# A nanobody against a Thermoprotei DUF47 family protein

The starting design was a 113-residue nanobody (VHH) set against a helical surface of a DUF47 family protein from Thermoprotei. Every structure and binding outcome described here was computed, not measured. Residues are numbered sequentially along each chain, not by an antibody scheme.

Target sequence: MNYSNEDPVEKFAEIARLVVHLEQAYDITDELSRSPDKYEDSLAKLSRLAVKVLKDIDDKIDELKESQEKSSESSNIESKLNKLKTAKTLMINFNERLETLFRYLRELENSDRNKRNKEIKRLAALMIAPDKSSLIVKEIMEG

Starting nanobody: DVQLQASGGGSVQAGGSLRLSCVASQNISSFYMMGWYRQVPGSQRERVALIASLFSEYAGSVEGRFTISRDNAKNSIYLQMNNLKPEDSAVYYCRASSFDSYWGQGTQVTVSS

Co-folded model of the target and the binder:
């Protein structure tokens, strides 16, 4: 299947509310609302953010593994490694749902442009629904 | 374990073109990013290009001359290198990143004046 058989917009918005900072979410949703025909550019910005975060996580994991070889604090380092692996899994899932959303909107662009525009507006609304921003990834990278 | 096989290197005169290929031993749709790096002796390995699902990026020194692409059906990425310059001479490596990251064996590119 090219996307989840439930709802690609809601599936992506769900994970985006967990990982995208609220200010970035407002910026992206403004773009989507004002220029739905340029949705590919807006989604590409989110993809770049995800890849940057994933690269930073990999770098931190490498640093911690080197420290683990030289430190008696192995339990503290292992706890940090587990948090980073959890964040990595979350960001990989974010990227997968983003791909599924992109394919879905591309299919609509070719077959039903009015529905595509409605779905983009629904995405924008769902991405900024209730402020439960967990800075899980940021806390792990700073911690 | 993931294996990456890079190929397509060789010798060419300045201004020429080469196309590098990297074939993965598994489905490349599982990687969030793949890319090409290069290294000359005595220097750090530098990123030349990367490709993700929605974008590609290039080092400034190759922008406009190199193009990265992917073919999921062949589990491959490619680097089309045009208007090659002597400073492009290096060993080129492909990389694939998922939960783990993997490197291919290098392929030598030599550009003569």
């Amino acid at each position: 299947m090219n996307y989840s058989n439930e709802d690609p917009v809601e599936k992506f918005a769900e994970i985006a509310r967990l990982v995208v900072h609220l200010e970035q979410a407002y910026d992206i949703t403004d773009e989507l609302s004002r220029s739905p025909d340029k949705y590919e550019d807006s989604l590409a910005k989110l993809s770049r953010l995800a890849v940057k975060v994933l690269k930073d996580i990999d770098d931190k994991i490498d640093e911690l593994k080197e420290s683990q070889e030289k430190s008696s604090e192995s339990s503290n380092i292992e706890s940090k490694l587990n948090k980073l692996k959890t964040a990595k899994t979350l960001m990989i899932n974010f990227n997968e749902r983003l791909e599924t959303l992109f394919r879905y909107l591309r299919e609509l662009e070719n077959s039903d442009r009015n529905k595509r525009n409605k779905e983009i507006k629904r995405l924008a609304a769902l991405m900024i629904a209730p402020d439960k921003s967990s800075l899980i990834v940021k806390e792990i990278m700073e911690g | 374990d993931v294996q990456l096989q890079a190929s397509g290197g060789g010798s060419v005169q300045a201004g020429g073109s080469l196309r590098l290929s990297c074939v993965a031993s598994q489905n490349i749709s599982s990687f969030y990013m793949m890319g090409w790096y290069r290294q000359v002796p005595g220097s750090q390995r530098e990123r030349v290009a990367l490709i993700a699902s929605l974008f590609s990026e290039y080092a400034g020194s190759v922008e406009g001359r190199f193009t990265i692409s992917r073919d999921n059906a062949k589990n491959s990425i490619y680097l089309q290198m045009n208007n090659l310059k002597p400073e492009d001479s290096a060993v080129y490596y492909c990389r694939a990143s998922s939960f783990d990251s993997y490197w291919g064996q290098g392929t030598q590119v030599t550009v003569s004046s």

In CDR1, Tyr32 rested on target Leu54 and Ile92 and hydrogen-bonded to target Asp58. In CDR2, Ser53 hydrogen-bonded to target Glu99, and the binder's own Leu54 lay against target Leu43, Ala44, Ser47 and Phe102. Binder Phe55 covered target Ser47, Arg48 and Val51, while binder Glu57 formed a salt bridge with that arginine.

In CDR3, Ser98 and Phe99 made backbone hydrogen bonds to target Lys88, and Phe99 also leaned on target Ile92. Framework Arg47 sat near the like-charged target Lys55. Each mutant was built on the incumbent, the best design up to that point, and compared with it.

## 1. p.Asp100Ser

With p.Asp100Ser, the binder was predicted to hold the target about as tightly as before. This CDR3 aspartate had only grazed target Lys88, and serine found no consistent partner. The negative charge apparently contributed little, and the starting design remained the incumbent.

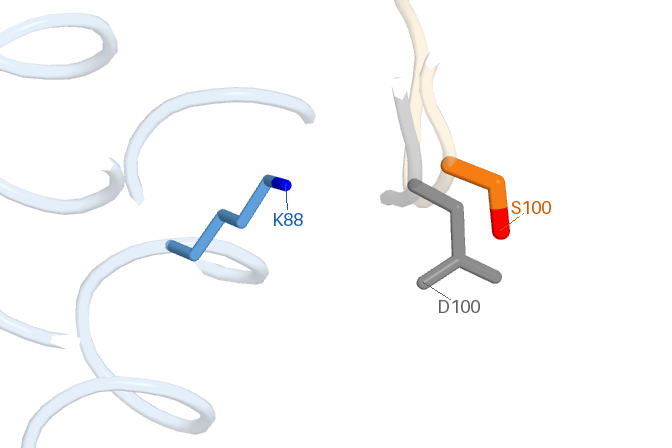
The p.Asp100Ser swap beside target Lys88, with the old side chain gray, the new one orange and target residues blue. Here and below, any dashes link polar atoms that lie close in one sampled model; the text goes by what most predictions agree on, which may be fewer bonds.

## 2. p.Ser98Val and p.Asp100His

Between this double mutant and the incumbent, the predicted advantage went to the incumbent. Binder Ser98 had made a backbone hydrogen bond to target Lys88, which Asp100 brushed, but the mutant could not be placed reliably on the target. Valine branches close to the backbone and may have strained CDR3, although histidine could also have been responsible. Neither swap was kept.

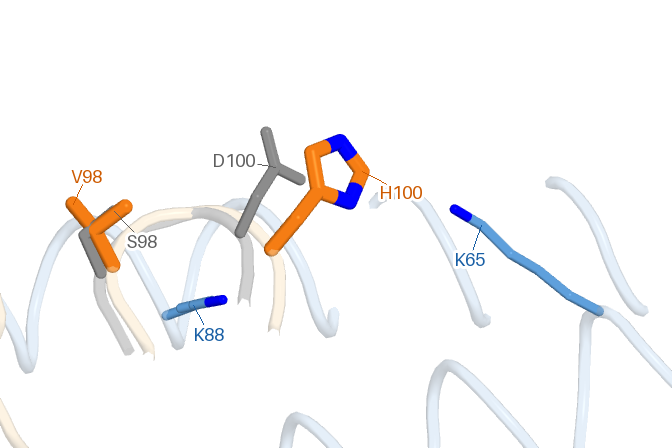
The p.Ser98Val and p.Asp100His swaps, drawn with target Lys65 and Lys88.

## 3. p.Tyr32Asp and p.Ala52Tyr

Taking the incumbent as reference, p.Tyr32Asp with p.Ala52Tyr was predicted to bind far worse. No dependable pose emerged. In CDR1, aspartate put a negative charge where tyrosine had touched the nonpolar target Leu54 and Ile92 and bonded to the acidic Asp58. In CDR2, a large ring replaced an alanine lying just off target Ser47 and Val51. Either charge or crowding could have done the damage, and both swaps were dropped.

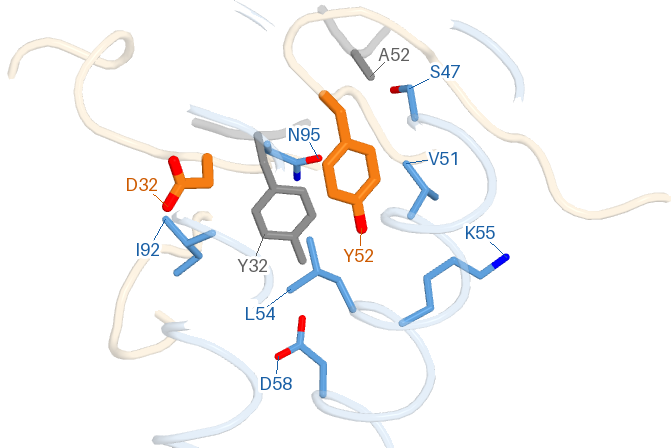
The p.Tyr32Asp and p.Ala52Tyr swaps among target Ser47, Val51, Leu54, Asp58 and Ile92.

## 4. p.Ser98Arg

In the p.Ser98Arg mutant, the modelled interaction was preserved. Arginine retained the backbone hydrogen bond to target Lys88 and added nothing new. Such a bond can survive a change of side chain, and length alone was evidently no obstacle here. The incumbent stood.

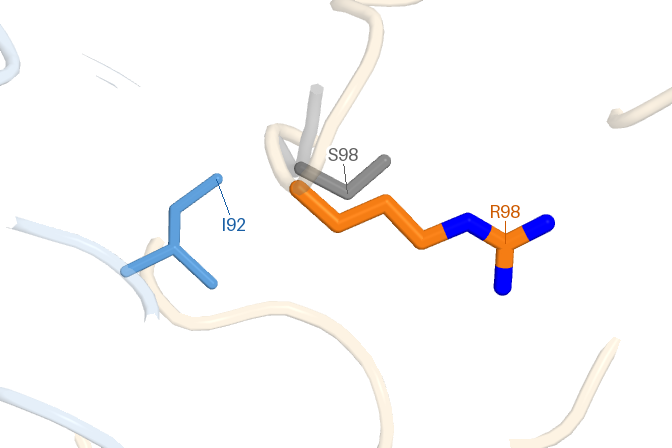
The p.Ser98Arg swap, shown with target Ile92.

## 5. p.Tyr32Val

With p.Tyr32Val, the binder was predicted to grip the target far more tightly. Valine kept the contacts with target Leu54 and Ile92 but gave up the hydrogen bond to Asp58. Next door, binder Met33 now settled against target Leu54. A compact nonpolar side chain probably let CDR1 fit this hydrophobic patch more closely, outweighing the lost bond. This mutant became the incumbent.

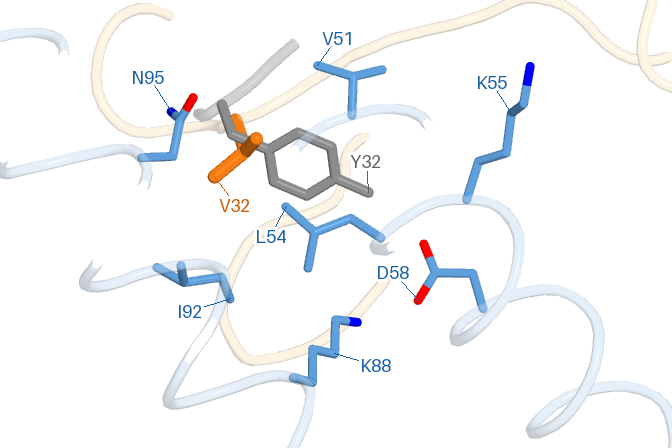
The p.Tyr32Val swap with target residues including Val51, Leu54, Asp58 and Ile92.

## 6. p.Leu54Phe

Computed binding for p.Leu54Phe versus the incumbent was a tie. The binder's leucine had been touching target Ala44 and Phe102. Phenylalanine kept Phe102 and exchanged Ala44 for Ser47 and Glu99. The site seemed roomy enough for a ring without rewarding it, so leucine stayed.

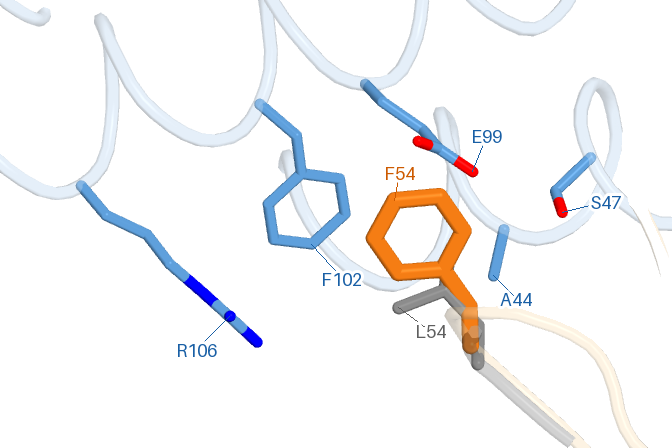
The p.Leu54Phe swap near target Ala44, Ser47, Glu99 and Phe102.

## 7. p.Ser97Asp and p.Ser98Gly

Measured against the incumbent in the models, p.Ser97Asp with p.Ser98Gly was predicted to bind better. Binder Ser97 had hydrogen-bonded to target Asp58, and Ser98 to Lys88 through the backbone. Both bonds disappeared, leaving aspartate skimming target Leu54 and glycine skimming Leu54, Lys88 and Ile92.

The whole nanobody shifted. Binder Val32 gained target Ala50 and Val51, and Met33 moved from target Leu54 to Val51. Framework Arg47 lost its contact with target Lys55 and a salt bridge it had by then formed with Asp59. The benefit may have come from seating Val32 more fully, though neither swap could be credited alone. Both were carried forward.

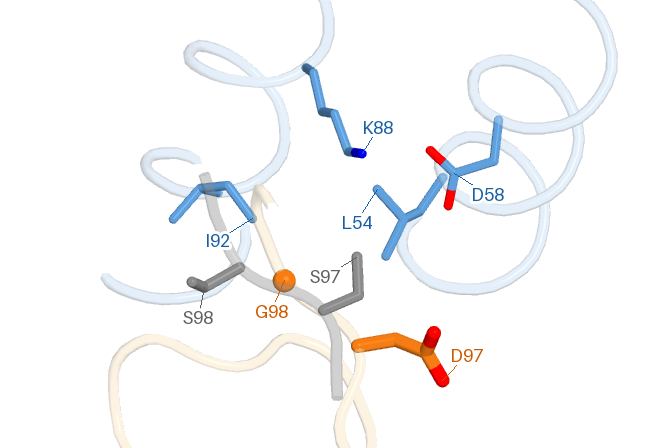
The p.Ser97Asp and p.Ser98Gly swaps beside target Leu54, Asp58, Lys88 and Ile92.

## 8. p.Met33Gly

In the p.Met33Gly mutant, the predicted interaction was strengthened. Methionine had pressed on target Val51, whereas glycine made no lasting contact, so the contacts did not explain the gain. Removing the side chain may have relieved crowding or let CDR1 bend more easily. The swap joined the incumbent.

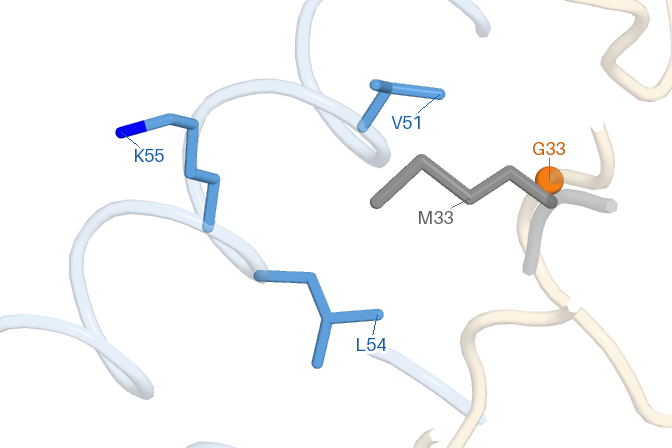
The p.Met33Gly swap near target Val51, Leu54 and Lys55.

## 9. p.Leu54Ser and p.Glu57Ala

With p.Leu54Ser and p.Glu57Ala, the binder was expected to bind far less tightly. Binder Leu54 had been nestled among target Leu43, Ala44, Ser47, Leu98 and Phe102, with a backbone hydrogen bond to Ser47. Binder Glu57 had paired with target Arg48. The mutant had no trustworthy placement. Serine offers little nonpolar surface and alanine cannot form a salt bridge, so either loss could have mattered. Both swaps were discarded.

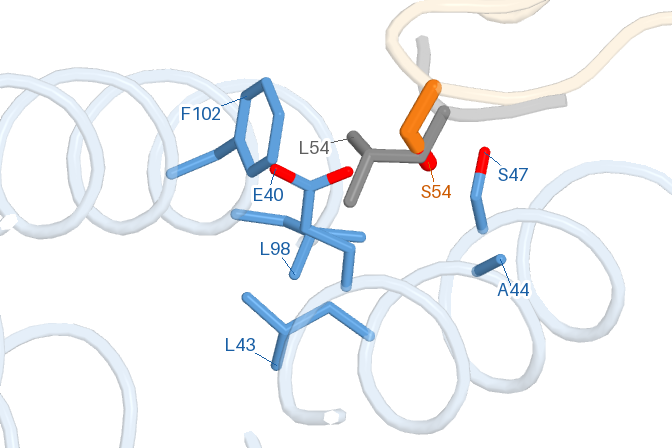
The p.Leu54Ser swap, with the mutant overlaid on the earlier design's pose, near target Leu43, Ala44, Ser47, Leu98 and Phe102.

## 10. p.Gly98Thr

For p.Gly98Thr versus the incumbent, a large predicted advantage lay with the incumbent. Threonine still grazed target Lys88 and Ile92 and lost only glycine's faint touch on Leu54, too little to explain the drop. Like the valine tried earlier, threonine branches next to the backbone, whereas the tolerated serine and arginine do not. That branching may have distorted CDR3, and glycine was retained.

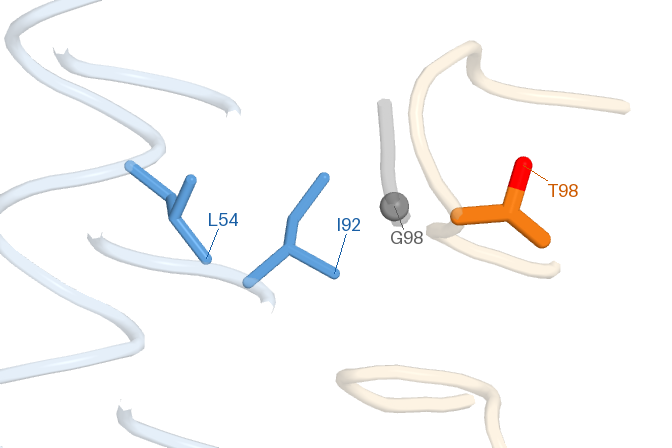
The p.Gly98Thr swap, drawn with target Leu54 and Ile92.

## 11. p.Ser29Gly

With the incumbent as reference, p.Ser29Gly came out equivalent in predicted binding. Both serine and glycine made only glancing contact with target Glu99. The hydroxyl at this edge of CDR1 seemed dispensable, and the incumbent was unchanged.

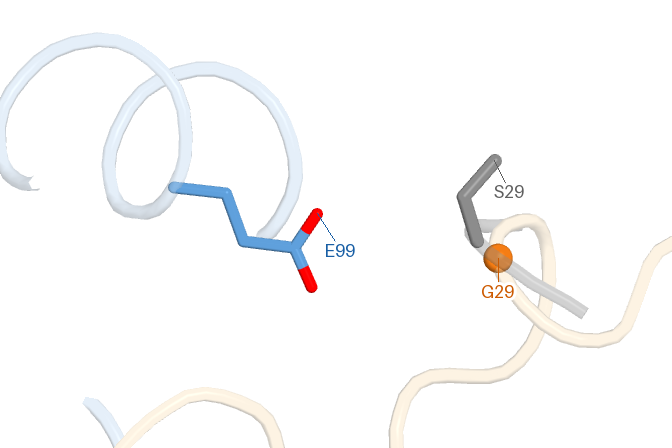
The p.Ser29Gly swap beside target Glu99.

## 12. p.Phe31Tyr and p.Ser53Val

In the mutant carrying p.Phe31Tyr and p.Ser53Val, the computed interaction was maintained. Binder Phe31 had scarcely reached target Asn95, while tyrosine made a backbone hydrogen bond to it. Valine lost Ser53's hydrogen bonds to target Asn95 and Glu99, but still rested on Glu99 and made a backbone bond to target Ser47. Binder Asn72 also picked up a hydrogen bond to Glu99. Gains and losses may have cancelled, and neither swap was adopted.

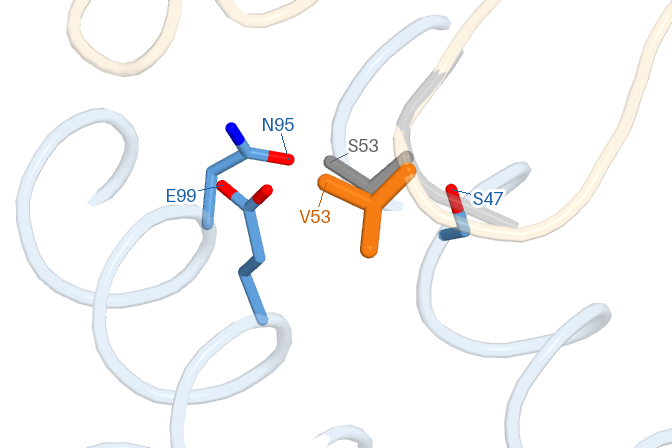
The p.Ser53Val swap among target Ser47, Asn95 and Glu99.

## 13. p.Ala52Leu

With p.Ala52Leu, predicted binding was far weaker. Alanine had lightly touched target Ser47 and Val51, and the leucine mutant yielded no reliable arrangement on the target. Together with the earlier tyrosine mutant, this suggested too little room for a large side chain, even a nonpolar one. Alanine stayed.

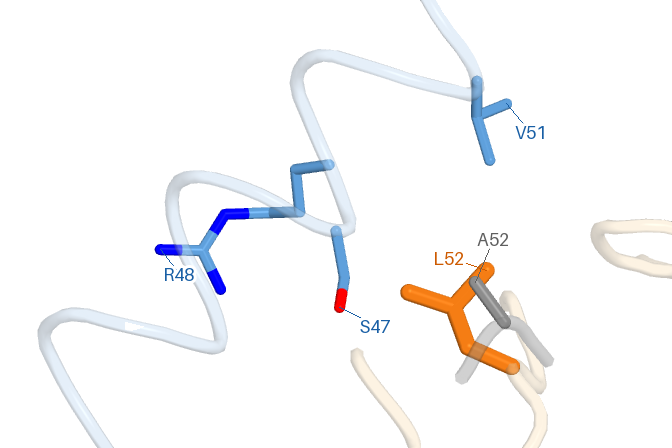
The p.Ala52Leu swap near target Ser47, Arg48 and Val51.

## 14. p.Leu54Val

Set against the incumbent, p.Leu54Val produced a predicted tie. Valine reproduced leucine's contacts with target Leu43, Ala44, Ser47, Leu98 and Phe102, including the backbone hydrogen bond to Ser47. Binder Asn72 again bonded to target Glu99. As with phenylalanine, nonpolar character seemed to matter more than exact size. Leucine was kept.

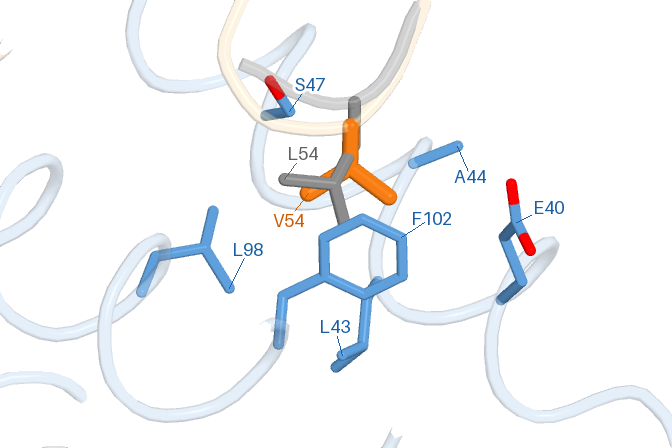
The p.Leu54Val swap amid target Leu43, Ala44, Ser47, Leu98 and Phe102.

## 15. p.Val32Tyr

Relative to the incumbent, the reversion p.Val32Tyr was modelled as binding worse. Tyrosine regained its hydrogen bond to target Asp58 and kept Val51 and Leu54, but lost valine's contacts with Ala50, Ile92 and Asn95.

Elsewhere, binder Asp97 gained a salt bridge with target Lys55 and Gly98 a backbone bond to Lys88, while binder Arg47 returned near the like-charged Lys55. Hydrogen bonds from binder Ser53 to target Asn95 and from binder Leu54 to target Ser47 were lost, as was Phe99's contact with target Lys85. The bulky ring probably displaced the loops from their closer fit, and valine remained.

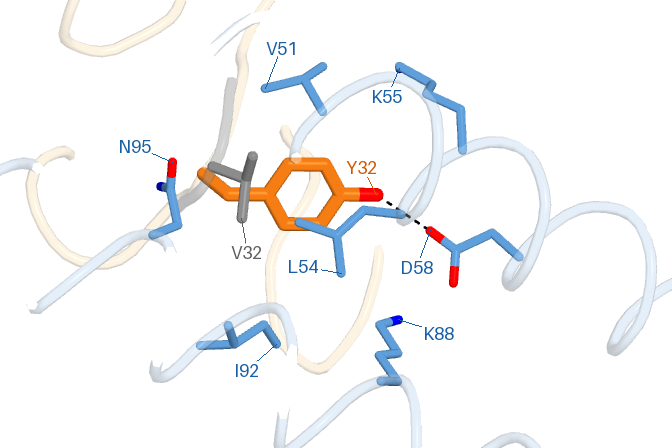
The p.Val32Tyr swap with target residues including Val51, Leu54, Asp58, Ile92 and Asn95.

## 16. p.Ser53Pro

In the p.Ser53Pro mutant, the predicted interaction was weakened. Proline still lay against target Glu99 but lacked serine's hydrogen bonds to it and to Asn95. Neighboring binder Leu54 lost its backbone bond to target Ser47 and its contact with Leu98. Since the valine-containing mutant had coped without the hydroxyl, proline's rigid backbone and missing amide hydrogen were the likelier cause. Serine was retained.

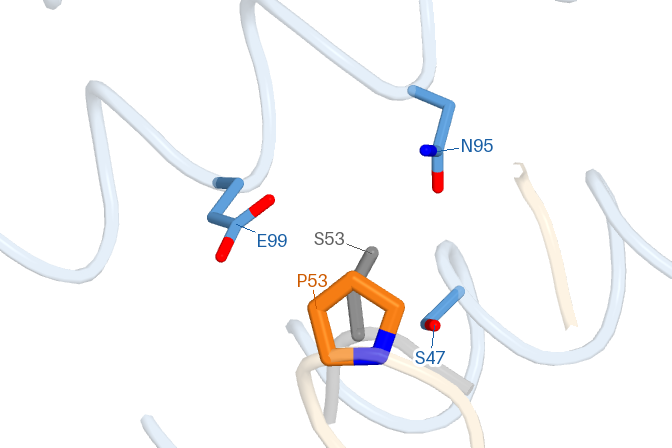
The p.Ser53Pro swap beside target Ser47, Asn95 and Glu99.

## The final design

The best design was mutant 8, combining p.Tyr32Val, p.Met33Gly, p.Ser97Asp and p.Ser98Gly. It was predicted to bind far better than the start, with a confidently modelled interface.

Final nanobody: DVQLQASGGGSVQAGGSLRLSCVASQNISSFVGMGWYRQVPGSQRERVALIASLFSEYAGSVEGRFTISRDNAKNSIYLQMNNLKPEDSAVYYCRADGFDSYWGQGTQVTVSS

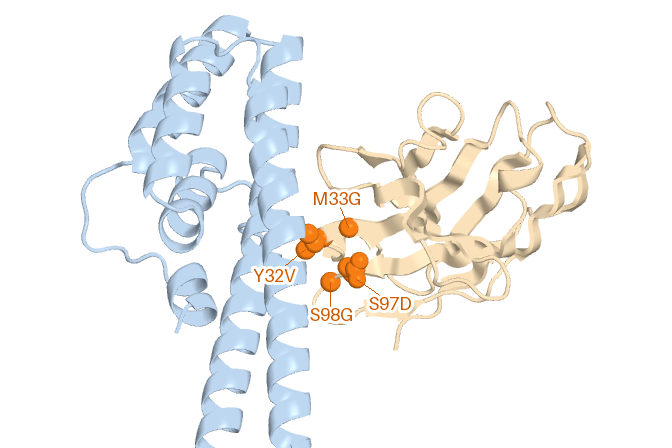
The whole final complex, with the target pale blue, the binder pale orange and the side chains that differ from the start as orange spheres.

## What this target wants from a binder

The predictions favored a compact nonpolar side chain at binder position 32, where valine met target Ala50, Val51, Leu54, Ile92 and Asn95. They also favored a hydrophobic residue at binder position 54, facing target Leu43, Ala44, Leu98 and Phe102. Leucine, valine and phenylalanine each served there.

Around these, binder Ser53 bonded to target Asn95 and Glu99, Phe55 covered Ser47, Arg48 and Val51, Glu57 paired with Arg48, and Phe99 lay on Lys85 and Lys88. None of the last three binder residues was swapped alone, so their importance was inferred from contacts.

Small residues were preferred nearby: glycine at binder position 33, alanine at 52, and glycine at 98 alongside Asp97. The predictions argued against tyrosine at 32, bulk at 52, proline at 53, β-branching at 98, and removing the hydrophobe at 54 together with the charge at 57. Overall, they favored close nonpolar fit against these helices, even at the cost of hydrogen bonds.